The target was a luciferase-like monooxygenase from Actinomycetota.

Target sequence: MDFGLVLQTDPPASSVVGLMRRAERNGFRYGWTFDSAVLWQEPFVIYSQILEHTEHLVVGPMVTNPGTRTWEVTASTFATLNDMFGNRTVCGIGRGDSAMRVAGRAPNTLARLGEAIDVIRDLAEGREATVDGKALRIPWIKDGKLPVWMAAYDSAA

Starting nanobody: QVQLVESGGGLVQPGGSLRLSCAASGFTLYRLSSLAMGWFRQAPGQGLEAVAAISSDGDTTYYADSVKGRFTISRDNSKNTLYLQMNSLRAEDTAVYYCAAFLDLSNTYVVALLYWGQGTLVTVSS

Backbone model:
Amino acid sequence: MDFGLVLQTDPPASSVVGLMRRAERNGFRYGWTFDSAVLWQEPFVIYSQILEHTEHLVVGPMVTNPGTRTWEVTASTFATLNDMFGNRTVCGIGRGDSAMRVAGRAPNTLARLGEAIDVIRDLAEGREATVDGKALRIPWIKDGKLPVWMAAYDSAA
Amino acid sequence: QVQLVESGGGLVQPGGSLRLSCAASGFTLYRLSSLAMGWFRQAPGQGLEAVAAISSDGDTTYYADSVKGRFTISRDNSKNTLYLQMNSLRAEDTAVYYCAAFLDLSNTYVVALLYWGQGTLVTVSS
Repeated sequence: MDFGLVLQTDPPASSVVGLMRRAERNGFRYGWTFDSAVLWQEPFVIYSQILEHTEHLVVGPMVTNPGTRTWEVTASTFATLNDMFGNRTVCGIGRGDSAMRVAGRAPNTLARLGEAIDVIRDLAEGREATVDGKALRIPWIKDGKLPVWMAAYDSAA
Repeated sequence: QVQLVESGGGLVQPGGSLRLSCAASGFTLYRLSSLAMGWFRQAPGQGLEAVAAISSDGDTTYYADSVKGRFTISRDNSKNTLYLQMNSLRAEDTAVYYCAAFLDLSNTYVVALLYWGQGTLVTVSS
């Protein structure tokens, strides 16, 4: 049984980082945040700080969504963090109905969610994927791994 | 924010019983009745241990092997309250006990804590 906690990225960022460090010291395996870059601070910037100040914690959104960033940007962001810090990220992803409403955008379908999961994972692990009819590959990835977990809960983030 | 407040801890002799309660108050991003809830404990110098958990509807329970047959978890969703009945207490049950609400991450053995209390101390000593 592994433990994780889910935080809001409320300022100041040093408080979020401090709590994640404390969670690691207390045996937590995972440090997650919501992903709602209008309601709270942009979370991927915060992940680089968390990963820098922890040794083993696995970090990521719980959850992100397929609509607020392009899939290649999401994949490249995870791949970059994994290259910098040794495959210590996890992608929790869902439809993002609440986050899409905050951004004033249409909700994602389950089919689009499934497509996004496959594309993000393949790209972040260095494989080729097709995005809007174009074959893409992130060429500098060597040993990238990205677990992608689907969550079925509705969150304000 | 949601606040979870544990009560019912204290000093008890081995073989004794305690009933822990956890009351919820405040705003929440989710209603507590839609979340799994559980009891976690930390003994001095030890990591965090899951003691017992109960599904959002109350129909599915989990117990650590160390407490099976001695502890009973229950919840009352109409009162936003979680309980732990602890019987046949042993010295090794001495710990700070935390109430928590968490996501059900299907297909994993991972607990994603959303809300947790400050803890209540249980001491089992003769």

Every gain, loss and neutral result here, like every structure, was a computational estimate rather than a measurement.

The first step, p.Tyr30His in CDR1 with p.Leu103Trp in CDR3, outperformed the starting nanobody in silico. His30 gave up the tyrosine's contact with target Asp154. Leu103 had touched only target Tyr153, whereas tryptophan also reached Val6, Met62 and Ser155. The broad indole probably supplied the gain, though it was not tested alone. Both swaps entered the working design.

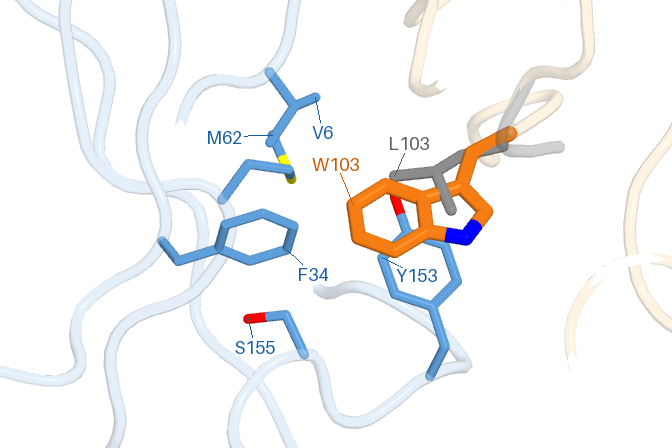
The p.Leu103Trp swap, old side chain gray and new orange, with target Val6, Met62, Tyr153 and Ser155 in blue. In every panel, a dashed line is a polar contact in that particular model; only those that persist from model to model count as bonds in the text.

Combining p.Trp103Ser, p.Leu105Phe and p.Val110Met was predicted to destabilize the complex severely. No reliable binding pose emerged. All three original CDR3 residues had covered largely hydrophobic target surface, including Trp32, Met62 and Trp149, so removing the indole while reshaping its neighbors may have spoiled the fit.

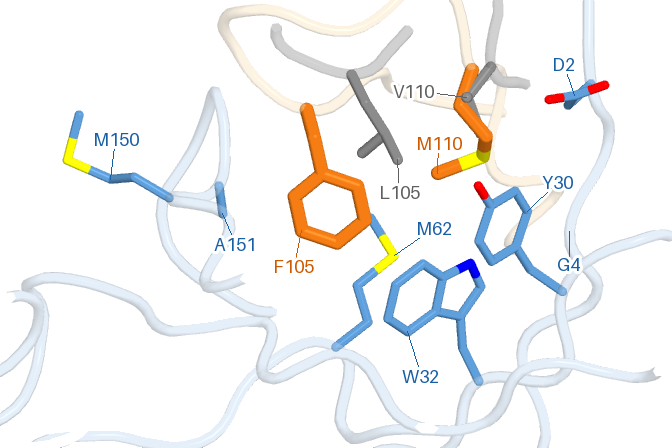
Swaps p.Leu105Phe and p.Val110Met near target Tyr30, Trp32 and Met62.

With p.Ser106Asn and p.Val110Tyr, the nanobody was expected to be a much weaker binder. Position 106 made no lasting contact either way. Tyr110 kept target Trp32 and Trp149 and gained Met62, but left Asp2 and Tyr30. Binder Leu105 meanwhile lost both tryptophans, suggesting that the new ring had crowded it out.

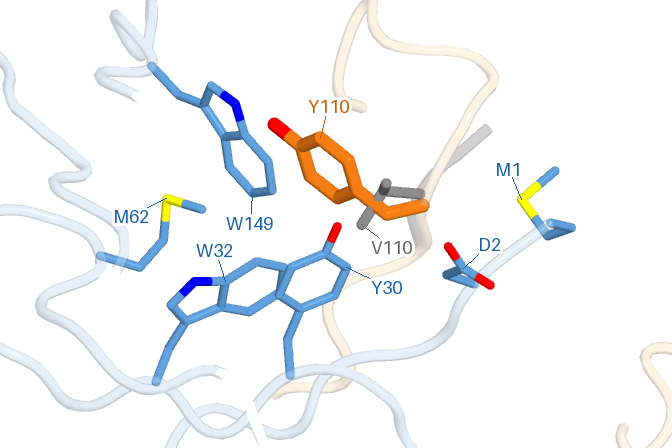
The p.Val110Tyr swap among target Tyr30, Trp32, Met62 and Trp149.

The step carrying p.Tyr109Ile, p.Val110Tyr and p.Ala112Ile greatly underperformed the working design in silico. It could not be placed with confidence. Binder Val110 and Ala112 had both rested against target Trp32, and enlarging them together may have overfilled that space.

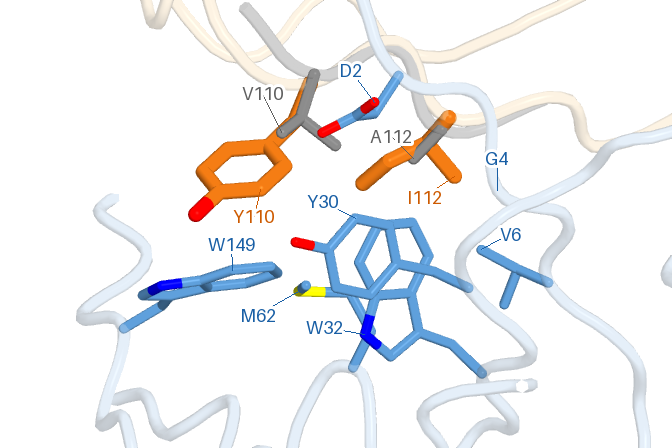
Swaps p.Val110Tyr and p.Ala112Ile beside target Gly4, Trp32 and Trp149.

Pairing p.Arg31Gly with p.Leu105Asp was computed to be highly unfavorable. Glycine removed a CDR1 hydrogen bond to the backbone of target Ala157, and aspartate lost the leucine's contacts with target Trp32, Met62, Trp149 and Tyr153. A carboxylate is costly to bury and probably suited that patch poorly. A new bond from binder His30 to the backbone of target Ser155 did not compensate.

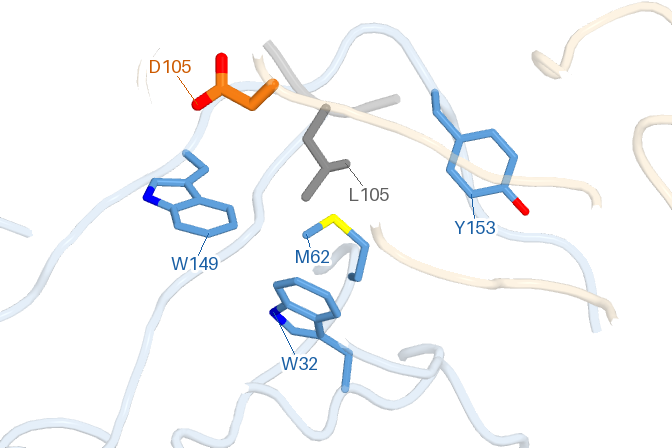
The p.Leu105Asp swap with target Trp32, Met62, Trp149 and Tyr153.

Next, p.Tyr62Ala, p.Tyr109Phe and p.Leu113Lys were predicted to destabilize the complex sharply, leaving its geometry uncertain. Tyr62 in CDR2 had only grazed target Met1, and Tyr109 had bonded through its backbone. Leu113, however, had paired with the backbone of target Gly4 and Val6 while leaning on Phe28, making a charge there the likeliest culprit.

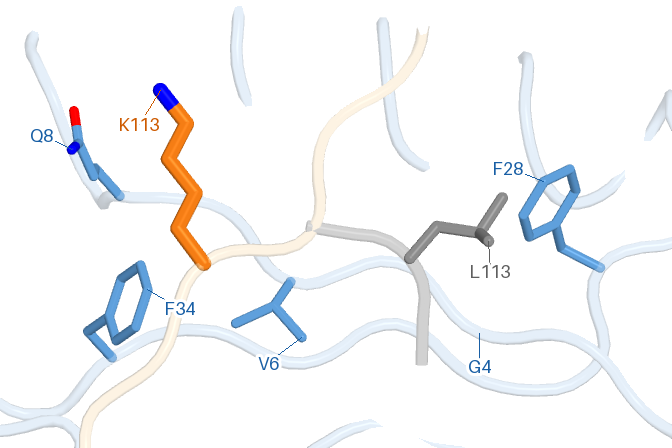
The p.Leu113Lys swap, overlaid on the earlier pose, near target Gly4, Val6 and Phe28.

Together, p.Ala36Lys, p.Tyr109Asn and p.Ala112Ser were computed to be favorable, and all three joined the working design. Position 36 in CDR1 had no stable contact before or after. Asn109 kept the backbone bond to target Asp2 and added contact with Met1. Where Ala112 had simply touched target Trp32, serine hydrogen-bonded to it and sat against Gly4. Elsewhere, binder Ser34 reached target Tyr153, while binder Ala50 lost target Phe3 and binder Leu105 and Val110 lost target Trp32. No single swap could be credited.

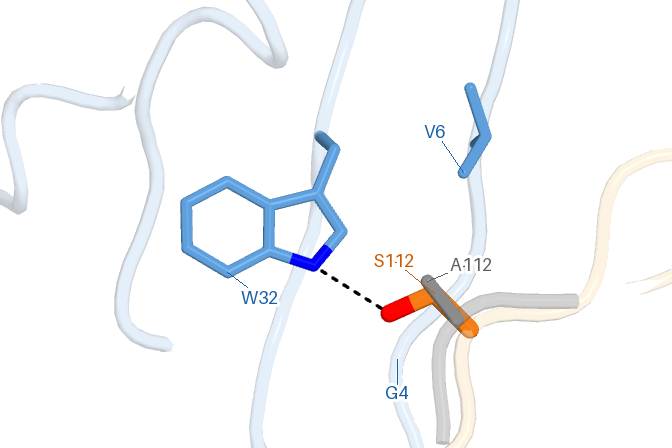
The p.Ala112Ser swap beside target Gly4, Val6 and Trp32.

A far weaker binder was expected from p.Asn109Leu with p.Val111Arg. Their backbone bonds survived, but position 109 lost target Met1 and position 111 lost target Phe3. Binder Ser34 and Trp103 also shed contacts, although Ala50 regained target Phe3. Charged arginine was plausibly a poor substitute for valine beside that ring.

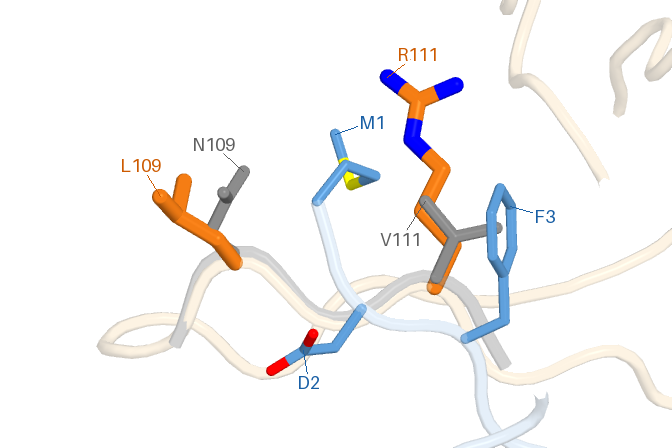
Swaps p.Val111Arg and p.Asn109Leu along target Met1, Asp2 and Phe3.

The combination of p.Ser34Phe, p.Val111Leu and p.Leu113Gly underperformed badly in silico. Without a trustworthy pose, only the old contacts offered clues. Glycine removed the side chain that had met target Phe28 and may have loosened the paired backbone, while the other swaps added bulk near target Tyr153 and Phe3.

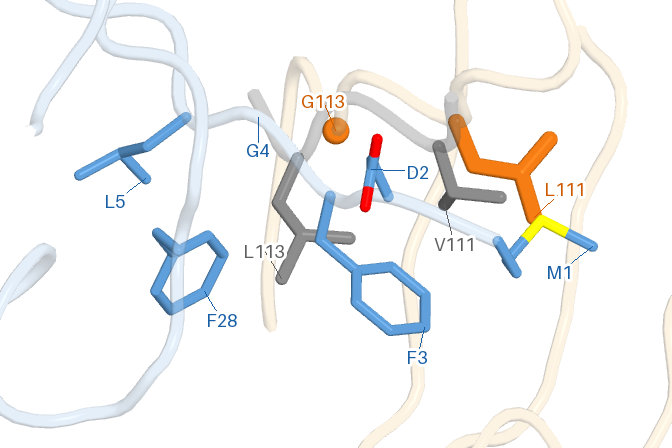
Swaps p.Val111Leu and p.Leu113Gly near target Met1, Phe3 and Phe28.

Introducing p.Asp104Tyr and p.Leu105Met was predicted to stabilize the complex, and both swaps were carried forward. Neither residue at 104 engaged the target steadily. Met105, flexible and still hydrophobic, retained target Met62 and Trp149, but target Tyr153 lost touch with binder positions 34, 103 and 105. The contacts did not explain this gain.

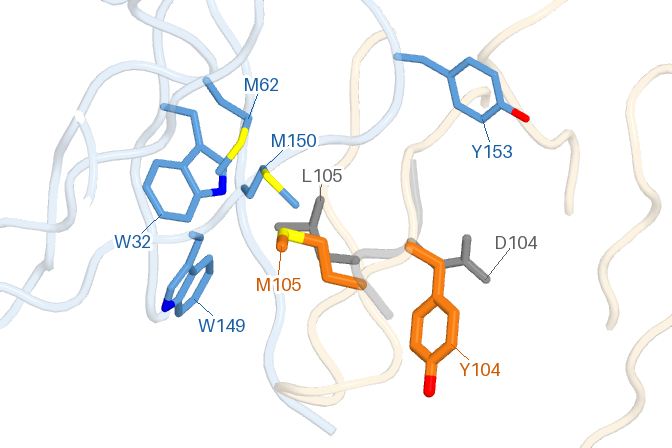
Swaps p.Leu105Met and p.Asp104Tyr with target Met62, Trp149 and Tyr153.

The p.Arg31Trp and p.Val110Leu step was computed to be roughly neutral, so the working design stood. Trp31 lost the arginine's hold on target Ala157, while Leu110 added target Phe3 and Trp32 to the valine's Asp2, Tyr30 and Trp149. These changes may have cancelled, or neither mattered much.

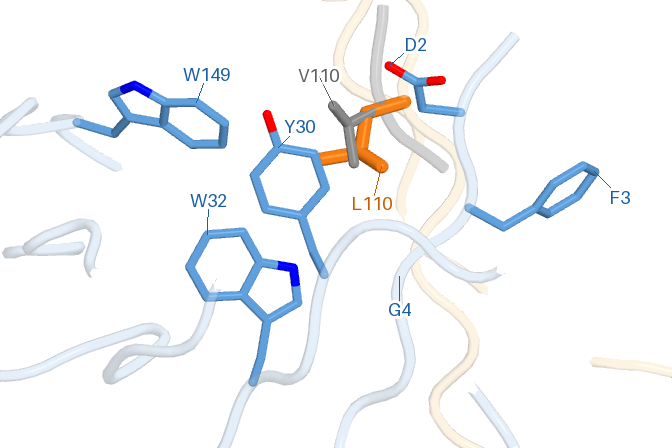
The p.Val110Leu swap among target Phe3, Tyr30, Trp32 and Trp149.

Making p.Trp103Leu alongside p.Leu114Asp was predicted to be strongly destabilizing. The nanobody shifted, with Leu103 keeping target Met62 but trading Val6, Phe34 and Ser155 for Ala151 and Tyr153. Asp114 kept target Val6 and lost Phe34, and binder Ser112 let go of target Gly4 and Trp32. New hydrogen bonds from binder Ser56 and Ser106 apparently could not replace the hydrophobic cover.

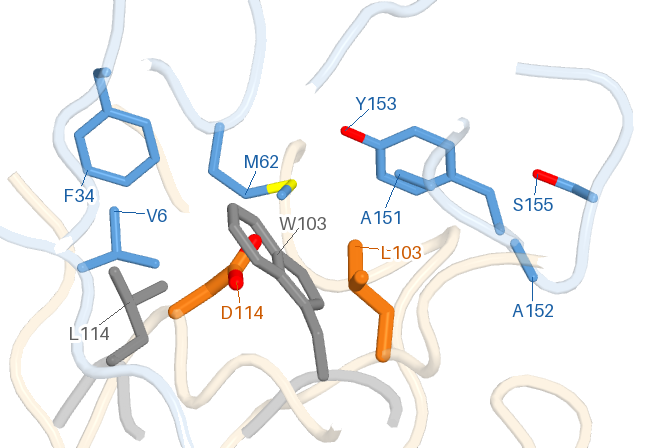
Swaps p.Trp103Leu and p.Leu114Asp near target Val6, Phe34, Met62 and Tyr153.

A variant bearing p.Val111Tyr and p.Leu113Asn was expected to bind far more weakly. No dependable pose was found. Both positions had paired with the target backbone, so a bulky ring near target Phe3 and a polar amide near Phe28 may have disturbed that pairing.

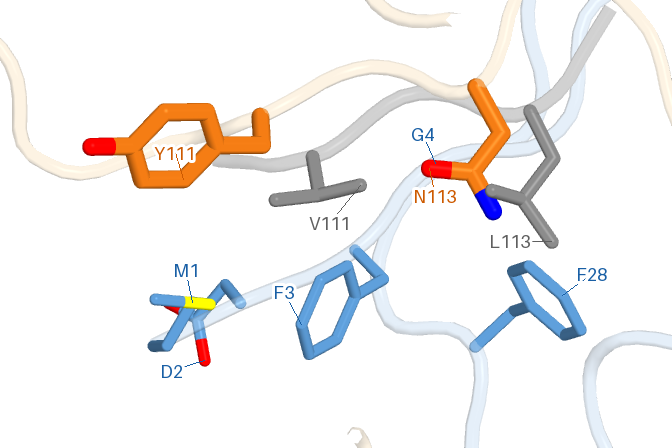
Swaps p.Val111Tyr and p.Leu113Asn beside target Phe3, Gly4 and Phe28.

The swaps p.Trp103Phe, p.Asn109Tyr and p.Ser112Pro were computed to be very unfavorable. The binding mode was again unresolved. Proline lacks the hydroxyl that had bonded to target Trp32 and tends to disrupt strands, which made it a reasonable suspect, though the smaller ring at 103 could have contributed.

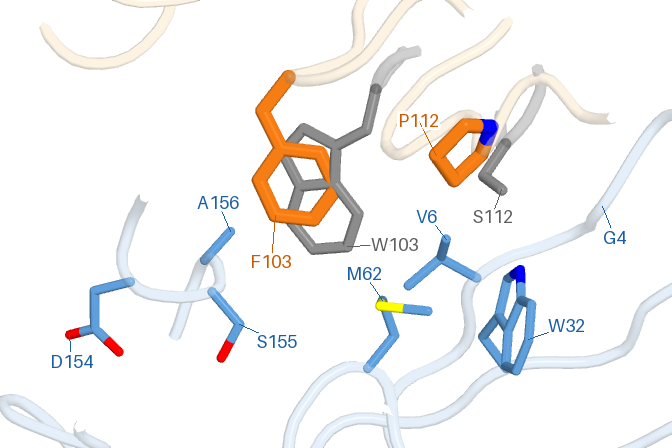
Swaps p.Trp103Phe and p.Ser112Pro, overlaid on the earlier pose, near target Val6, Trp32 and Met62.

With p.Thr108Phe and p.Leu114Val, the variant about matched the working design in silico and was not adopted. Phe108 touched target Trp149 as threonine had, and Val114 kept target Val6 while losing Phe34. That contact from 114 therefore seemed dispensable, at least in this pairing.

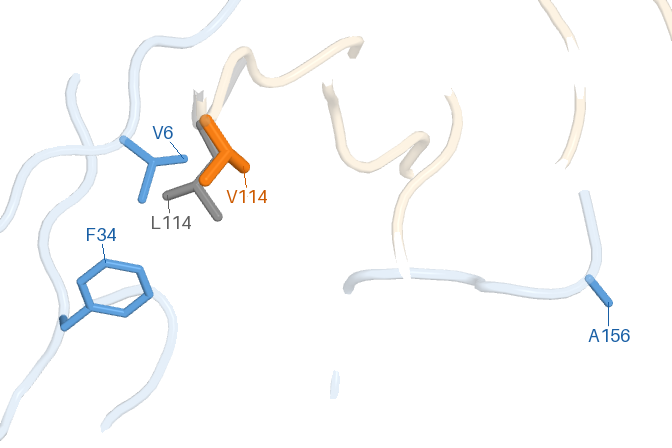
The p.Leu114Val swap with target Val6, Phe34 and Ala156.

Applying p.Asn109Ile and p.Val111Tyr gave a design that underperformed by a wide margin in silico. Ile109 lost target Met1 and the backbone bond to Asp2, which it now only brushed. Tyr111 preserved the valine's contacts, but binder Ser112 lost target Gly4. The paired strand may have frayed, outweighing new contacts from binder Trp103 and Met105.

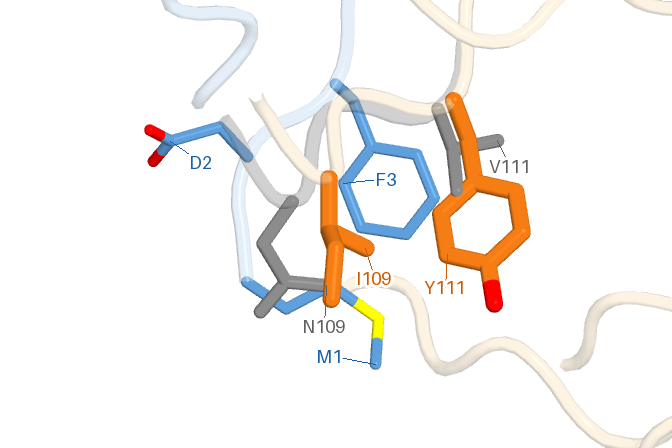
Swaps p.Val111Tyr and p.Asn109Ile along target Met1, Asp2 and Phe3.

For p.Ser56Ala with p.Ser112Ala, predicted stability was essentially unchanged, and neither swap was kept. Position 56 in CDR2 made no persistent contact in either form. Ala112 gave up target Gly4 and the hydrogen bond to Trp32, instead nestling against that ring along with binder Val110. The serine's bond thus appeared optional.

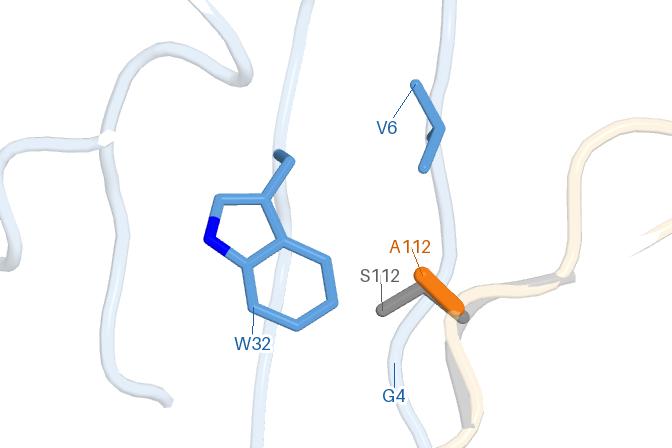
The p.Ser112Ala swap beside target Gly4, Val6 and Trp32.

The best design overall carried p.Tyr30His, p.Ala36Lys, p.Leu103Trp, p.Asp104Tyr, p.Leu105Met, p.Tyr109Asn and p.Ala112Ser, and it far outperformed the starting nanobody in silico, with a confidently modelled interface.

Final sequence: QVQLVESGGGLVQPGGSLRLSCAASGFTLHRLSSLKMGWFRQAPGQGLEAVAAISSDGDTTYYADSVKGRFTISRDNSKNTLYLQMNSLRAEDTAVYYCAAFWYMSNTNVVSLLYWGQGTLVTVSS

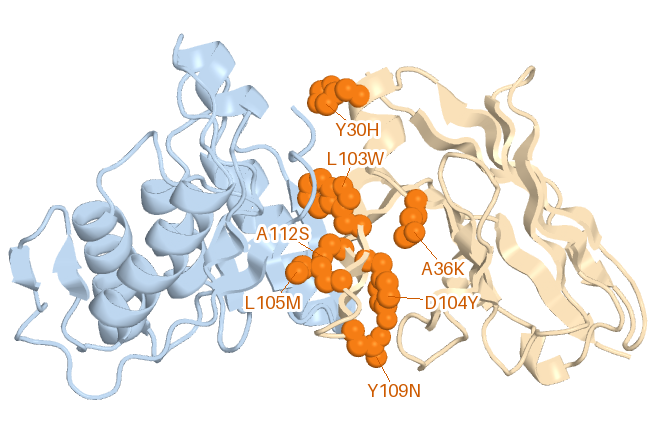
The whole final complex, target pale blue and binder pale orange, with side chains that differ from the start as orange spheres.

The predictions favored a CDR3 lying alongside the target's first strand, with binder positions 109, 111 and 113 making backbone bonds to target Asp2, Gly4 and Val6. Along that stretch they preferred asparagine at 109, valine or perhaps leucine at 110, valine at 111, a small serine or alanine at 112, and leucine at 113 against target Phe28. Around it they favored hydrophobic cover: tryptophan at 103 over target Val6, Phe34 and Met62, methionine or leucine at 105 by target Met62 and Trp149, and leucine or valine at 114. The binder's framework residues Phe40, Leu48 and Trp116 added packing against target Phe3, Phe28 and Leu5.

The changes to avoid, all inferred from steps with several swaps, were charge at 105, 111, 113 or 114, tyrosine at 110 or 111, a smaller residue at 103, isoleucine or proline at 112, and glycine or asparagine at 113.